# Mutating a minibinder against a Collimonas DUF1488 protein

The starting design is a 91-residue minibinder that lays its second and third helices, and the loop after them, across strands and loops of a DUF1488 domain-containing protein from Collimonas.

Target sequence: MQISFPASAVHDTNSGGIVIPVVVNDKLSKCKVSRECLNNTFYAGPHPDDRLATYRGHSVEIQTAIARKLRTLENCDDLILFSADFREKR

Starting design: SRDALRLIRQVIRMLRRVLKKVKNPDVAPILRRILRLVIKLAKKQKAKGFKGIFNFLSFLGSGSTEIEPEVEEGIKKIAEKFNEVVKEIEQ

Backbone model:
């Protein structure tokens, strides 16, 4: 399975989350990190630019979590990550 | 098909035009990657990858992102053309 992340992400004004393009075996998928996740797990500031910067500062950890879920969820077109996706550390 | 390839070439030209106008630094790299995917999938003559591109372009053109109005309009037109490509290939 080949998973890649283009170098950018965009703010979704409807939800306040950050939308990330992900390419899985040449198939483009749309993934989102929720506003609550960025606020509560990664302590983003209140402005959309703060949430974008917070995503960029934690991009490796967030992308790793996305890749892990995509490998588990065979055909997820609109994956959304929440704080719960980052609480299971063992 | 030959009609699908003609529509795909149109999409490539439209994407290049929008890329010349886009100023948003977060959107431009995404559109460049989409352009590369369209070209790659056209060479493979595989239709299944185009639905994901349509879905992402529809998001970008939905008013949910902070992009220039002329760029948003261009993206909407490209998404409409992609829908034609998907339908043409699924025949």
């Amino acid at each position: 399975m080949q998973i890649s992340f283009p170098a950018s992400a965009v703010h979704d004004t409807n939800s306040g989350g950050i939308v990330i393009p992900v390419v899985v075996n040449d198939k483009l998928s749309k993934c989102k990190v929720s506003r609550e996740c960025l606020n509560n797990t990664f302590y983003a500031g209140p402005h959309p630019d703060d949430r974008l910067a917070t995503y960029r500062g934690h991009s490796v950890e967030i992308q790793t979590a996305i890749a892990r879920k995509l490998r588990t969820l065979e055909n997820c077109d609109d994956l959304i990550l929440f704080s719960a996706d980052f609480r299971e550390k063992r | 098909s030959r009609d699908a390839l003609r529509l795909i070439r149109q999409v490539i030209r439209m994407l290049r035009r929008v890329l010349k106008k886009v100023k948003n630094p977060d959107v431009a790299p995404i559109l460049r990657r989409i352009l590369r995917l369209v070209i790659k999938l056209a060479k493979k003559q595989k239709a299944k990858g185009f639905k994901g591109i349509f879905n992402f372009l529809s998001f970008l053109g939905s008013g949910s992102t902070e992009i220039e109005p002329e760029v948003e309009e261009g993206i909407k037109k490209i998404a409409e053309k992609f829908n034609e490509v998907v339908k043409e290939i699924e025949q």

Every structure and outcome here is computed, and none has been confirmed by experiment. Each step mutates the baseline, the best design so far, and is compared with it.

## Step 1: F to R at position 59

Is this mutation bad news for binding? Yes, predicted binding suffers badly, and the baseline stands. Binder F59, on helix 3, rests against target V10, D12, V19 and K30. With arginine, the binder cannot be placed reliably, so the cause is an inference: a charged group probably suits this partly greasy patch poorly.

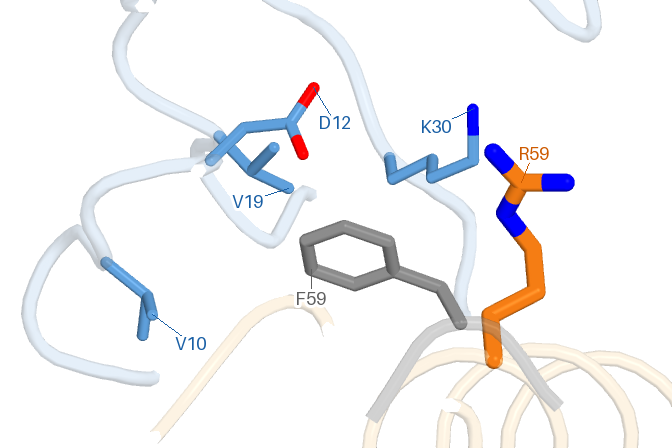
F to R at position 59, with the old side chain gray, the new one orange, and target V10, D12, V19 and K30 blue. Here and below, any dashes link polar atoms that lie close in one sampled model; only those that persist from model to model count as bonds in the text.

## Step 2: D to N at position 26, I to S at position 53

Does this pair improve, impair or maintain binding? It is predicted to impair it and is dropped. Binder N26 keeps a backbone hydrogen bond to target S8 but loses the salt bridge to target R56. Binder S53 hardly reaches target L28, which isoleucine covers, and binder K40 loses its salt bridge to target D26. Either mutation could be responsible.

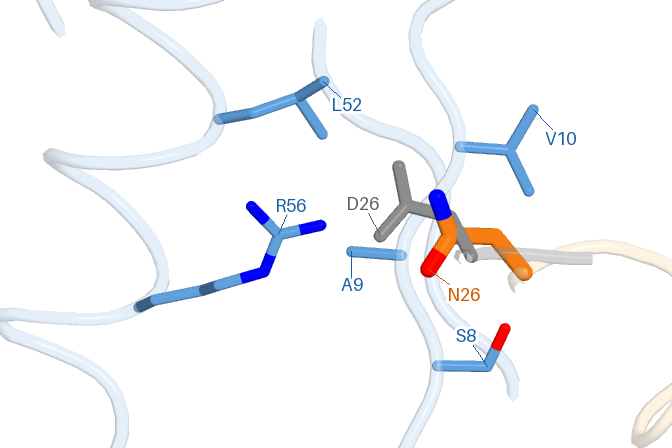
D to N at position 26, with target S8, A9 and R56.

## Step 3: P to V at position 29

Could valine cost the binder some grip? No, the modelled grip stays about the same, and the baseline keeps proline. Both small nonpolar residues lean on target S8 from helix 2, which may make them interchangeable.

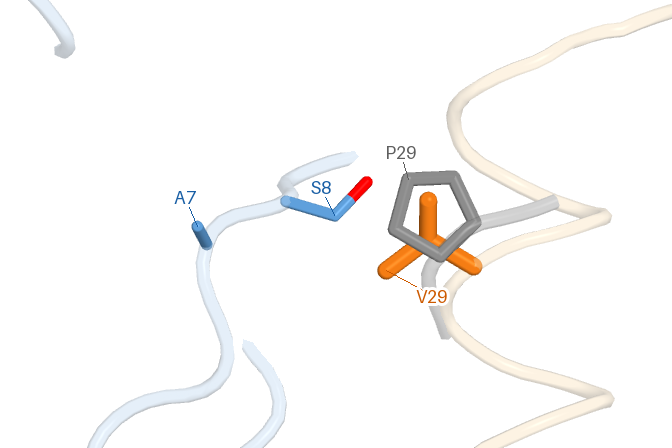
P to V at position 29, with target A7 and S8.

## Step 4: R to L at position 33

Is leucine here bad news? No, good news: predicted binding rises, and L33 enters the baseline. Binder R33, on helix 2, meets only target P6, whereas leucine reaches target P6, A7 and P21. A hydrophobic side chain seems to suit this nonpolar patch better than a charged one.

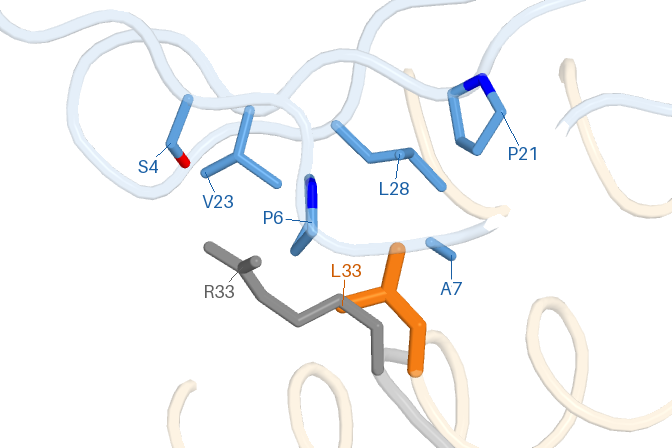
R to L at position 33, with target P6, A7 and P21.

## Step 5: V to W at position 27, G to M at position 52

What is your estimate for this pair: stronger, weaker or unchanged? Binding is predicted to be far weaker, so neither is kept. Binder W27 presses on target V10 and binder M52 on target K27, where the original residues only skim the surface. Meanwhile, binder I53 loses target L28, and binder N55 loses its hydrogen bond to target D78. Added bulk at either site may disturb the fit.

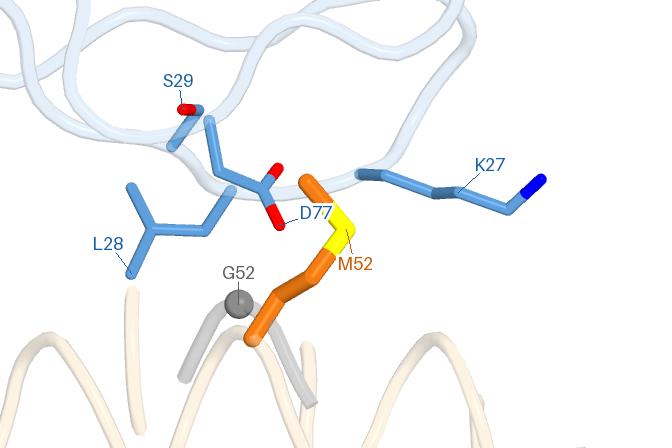
G to M at position 52, with target K27, L28, S29 and D77.

## Step 6: G to R at position 49, F to M at position 59

Could these mutations loosen the grip? Yes, the modelled grip loosens sharply, and both are dropped. Binder R49 lies against target K27, which glycine only grazes, bringing positive charges together. Binder M59 keeps target V19 and K30 but lets go of V10 and D12. This step alone cannot divide the blame.

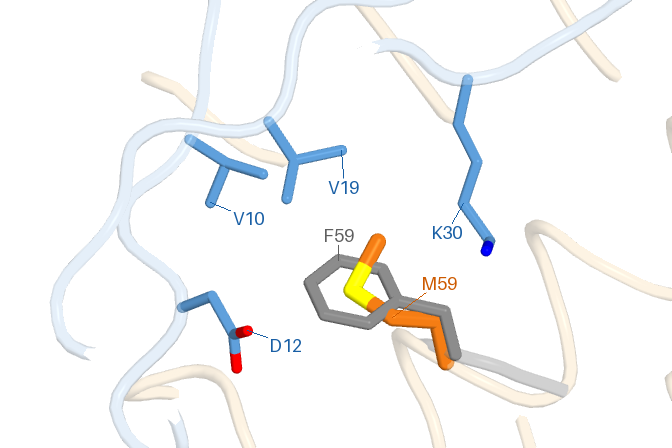
F to M at position 59, with target V10, D12, V19 and K30.

## Step 7: F to M at position 59

Is methionine on its own bad news? Yes, predicted binding suffers, so F59 stays. Binder M59 again holds only target V19 and K30, suggesting that a flexible chain cannot replace a broad ring. The loss is smaller than in step 6, so binder R49 probably does harm of its own there.

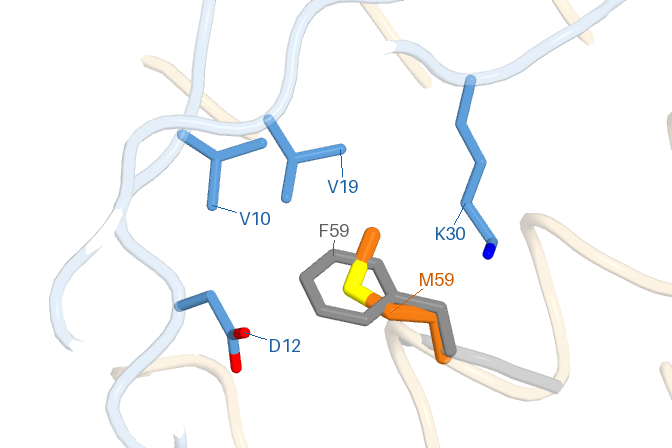
F to M at position 59, beside target V10, D12, V19 and K30.

## Step 8: G to Y at position 49, T to V at position 65

Will this pair improve, impair or maintain binding? It is predicted to improve it, and both join the baseline. Binder Y49, on helix 3, covers target D26 and K27, offering surface that glycine lacks without arginine's charge. Binder position 65 only brushes target V10, H11 and T13 before and after. Tyrosine looks the likelier contributor, but neither mutation is tested alone.

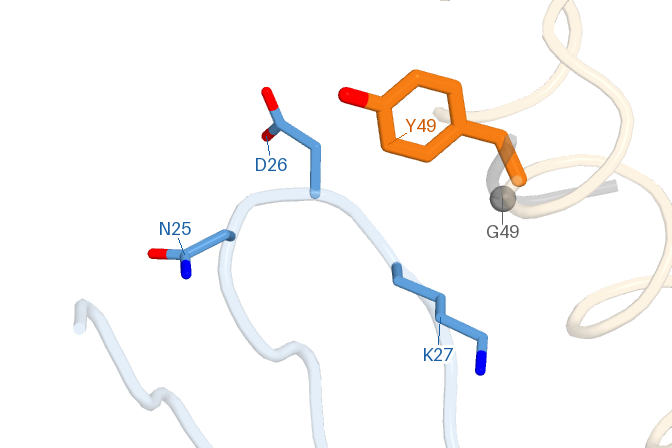
G to Y at position 49, with target N25, D26 and K27.

## Step 9: F to L at position 56, F to I at position 59

Could these swaps cost some grip? Yes, the computed grip loosens, and both phenylalanines stay. Binder F56 spans target V19, I20, P21, L28 and K30, while leucine keeps only P21 and L28. Binder I59 retains just target K30. Hydrophobicity without the reach of a ring appears insufficient, though the two effects are not separated.

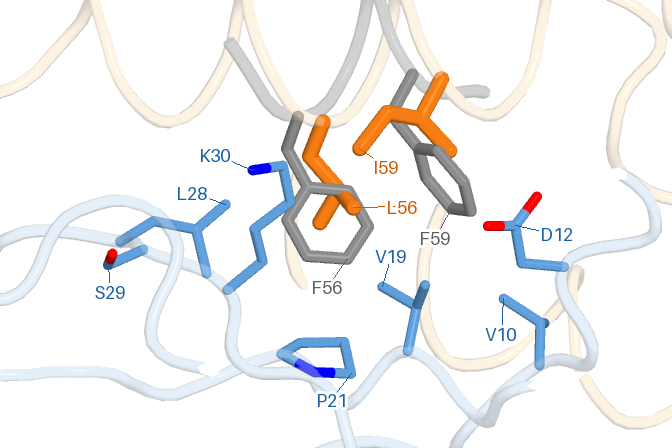
F to L at position 56 and F to I at position 59, with target V10, V19, P21, L28 and K30.

## Step 10: F to W at position 56, G to A at position 63

Is this pair bad news for binding? No, the prediction is neutral, and the baseline stands. Binder W56 preserves phenylalanine's contacts and adds a hydrogen bond to the backbone of target S29. Binder A63 makes a backbone hydrogen bond to target T13, which glycine scarcely meets. A larger ring seems tolerated, but the extra bonds bring no net gain.

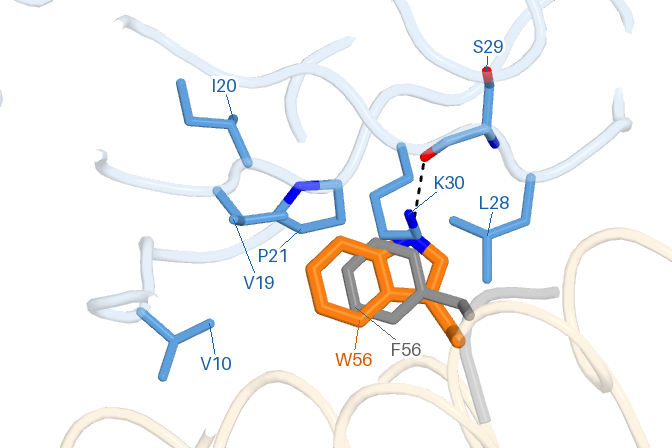
F to W at position 56, with target V19, P21, L28, S29 and K30.

## Step 11: S to K at position 64

Should lysine strengthen, weaken or maintain binding? It is expected to maintain it and is not adopted. Binder K64 adds contact with target D12 and N14 while keeping serine's hydrogen bonds to target T13. Those use the loop's backbone, which may explain why the side chain matters little.

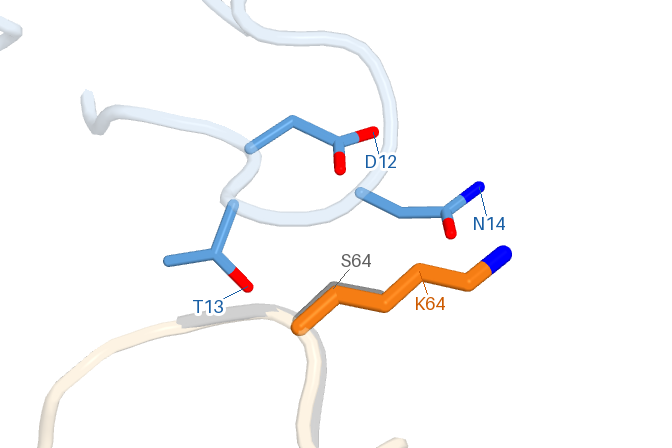
S to K at position 64, with target D12, T13 and N14.

## Step 12: F to Y at position 59, S to L at position 64

Could this pair weaken the grip? No, the predicted grip is much as before, and the baseline is unchanged. Binder Y59 gives up target V10 but still meets target V19 and K30 and hydrogen-bonds to target D12. Binder L64 keeps the backbone bonds and touches target N14. Retaining an aromatic ring plausibly sets tyrosine apart from the earlier replacements at position 59.

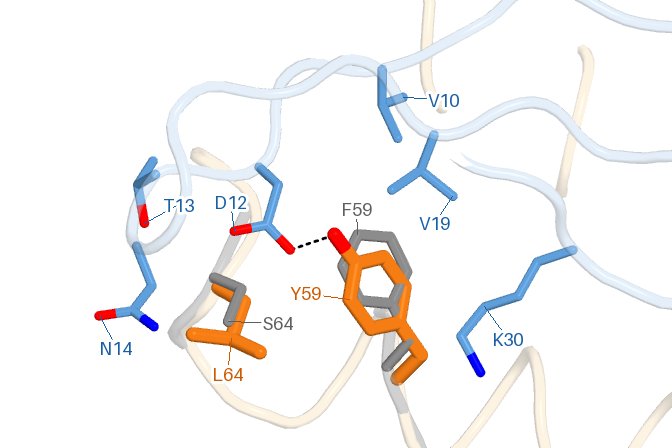
F to Y at position 59 and S to L at position 64, with target D12, T13, N14, V19 and K30.

## Step 13: E to Q at position 72

Is removing this charge bad news? No, predicted binding holds about level, and E72 stays. Neither residue makes lasting contact with the target from this site on binder helix 4.

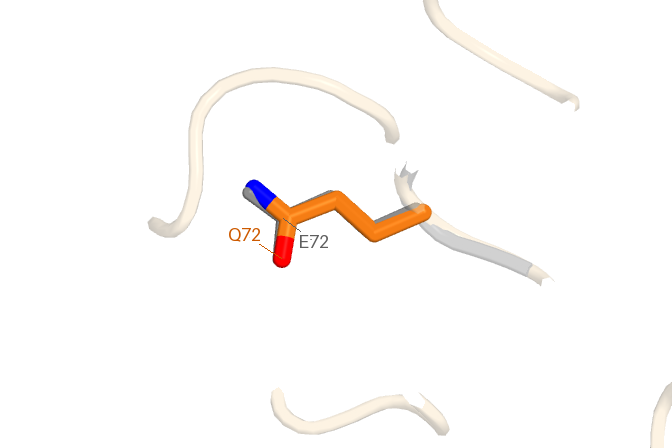
E to Q at position 72, with no target residue near enough to draw.

## Step 14: S to Y at position 64

Does tyrosine here improve, impair or maintain binding? It is predicted to maintain it, so serine stays. Binder Y64 rests against target N14, and the backbone bonds to target T13 persist, again suggesting that the main chain does the work.

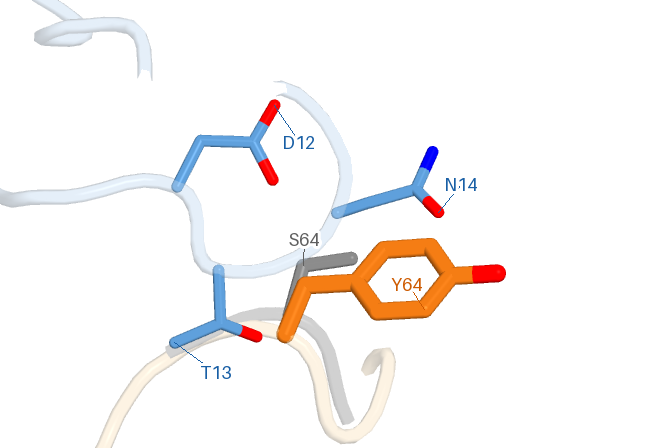
S to Y at position 64, with target D12, T13 and N14.

## Step 15: P to T at position 25, D to T at position 26

Could two threonines cost some grip? No, the modelled grip is about the same, and neither is kept. Binder position 25 only grazes target S8 either way. Binder T26 trades the salt bridge with target R56 for a backbone hydrogen bond to target S8, so that bridge looks dispensable.

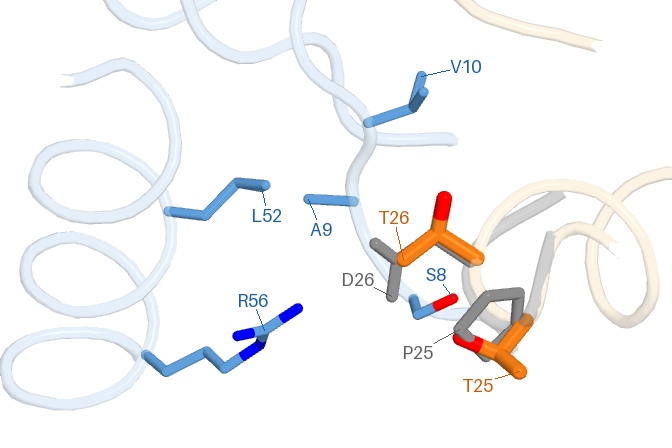
P to T at position 25 and D to T at position 26, with target S8, A9 and R56.

## Step 16: P to D at position 29, F to V at position 82

Are these mutations bad news? No, predicted binding rises, and both enter the baseline. Binder P29 by now only skims target A7 and S8. Aspartate sits against both and hydrogen-bonds to that serine's backbone and side chain. Binder position 82 has no steady target contact before or after. The new polar bonds are a plausible cause, although V82 could act indirectly.

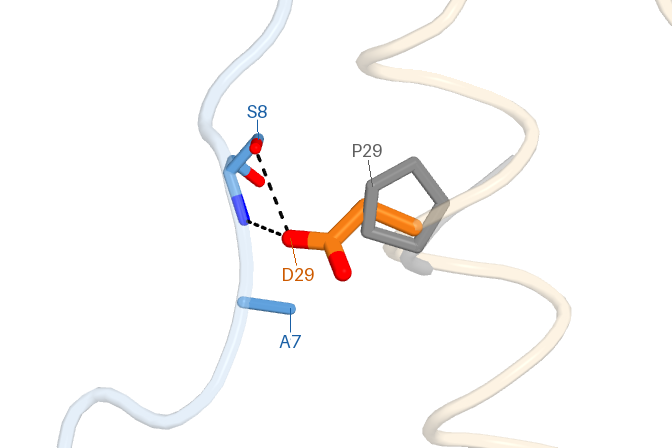
P to D at position 29, with target A7 and S8.

## Step 17: D to A at position 26

Will alanine improve, impair or maintain binding? It is predicted to maintain it, and the baseline stands. Binder A26 loses the hydrogen bond to target S8 and the salt bridge to target R56, so these apparently add little. That points toward binder S53 as the source of the loss in step 2.

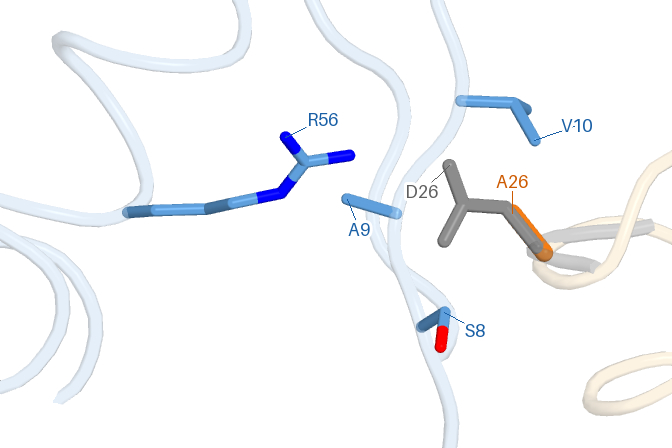
D to A at position 26, with target S8, A9, V10 and R56.

## The resulting design and what this target wants

The best design in the series carries P to D at position 29, R to L at position 33, G to Y at position 49, T to V at position 65 and F to V at position 82. It is predicted to bind far better than the start, with a confidently modelled interface.

Final design: SRDALRLIRQVIRMLRRVLKKVKNPDVADILRLILRLVIKLAKKQKAKYFKGIFNFLSFLGSGSVEIEPEVEEGIKKIAEKVNEVVKEIEQ

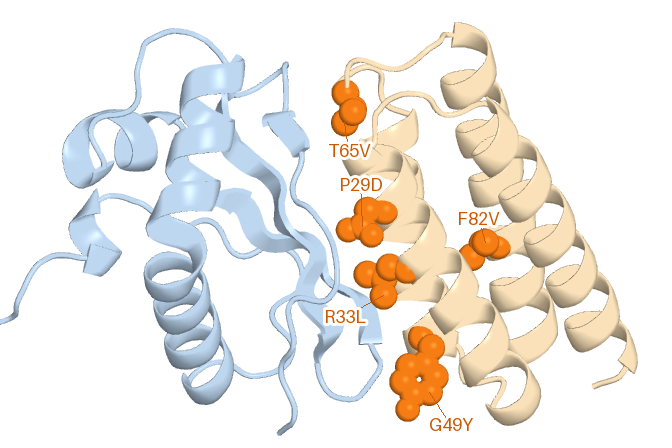
The final complex, with the target pale blue, the binder pale orange and side chains that differ from the start as orange spheres.

The predictions favor aromatic rings at binder positions 56 and 59, over the target strands around V19 and K30. Phenylalanine serves at both, and W56 and Y59 are each tolerated in paired mutations. They also favor leucine at binder position 33, near target P6 and A7, alongside the hydrophobic contacts of binder I30, I34 and L37. On evidence from pairs, they favor tyrosine at position 49 against target D26 and K27, and aspartate at position 29 to bond with target S8.

Binder position 64 holds target T13 through its backbone and accepts varied side chains, and position 26 can do without its charge. The predictions argue against nonaromatic residues at position 59 and, less certainly, against leucine at 56, arginine at 49, serine at 53, and added bulk at 27 and 52 together.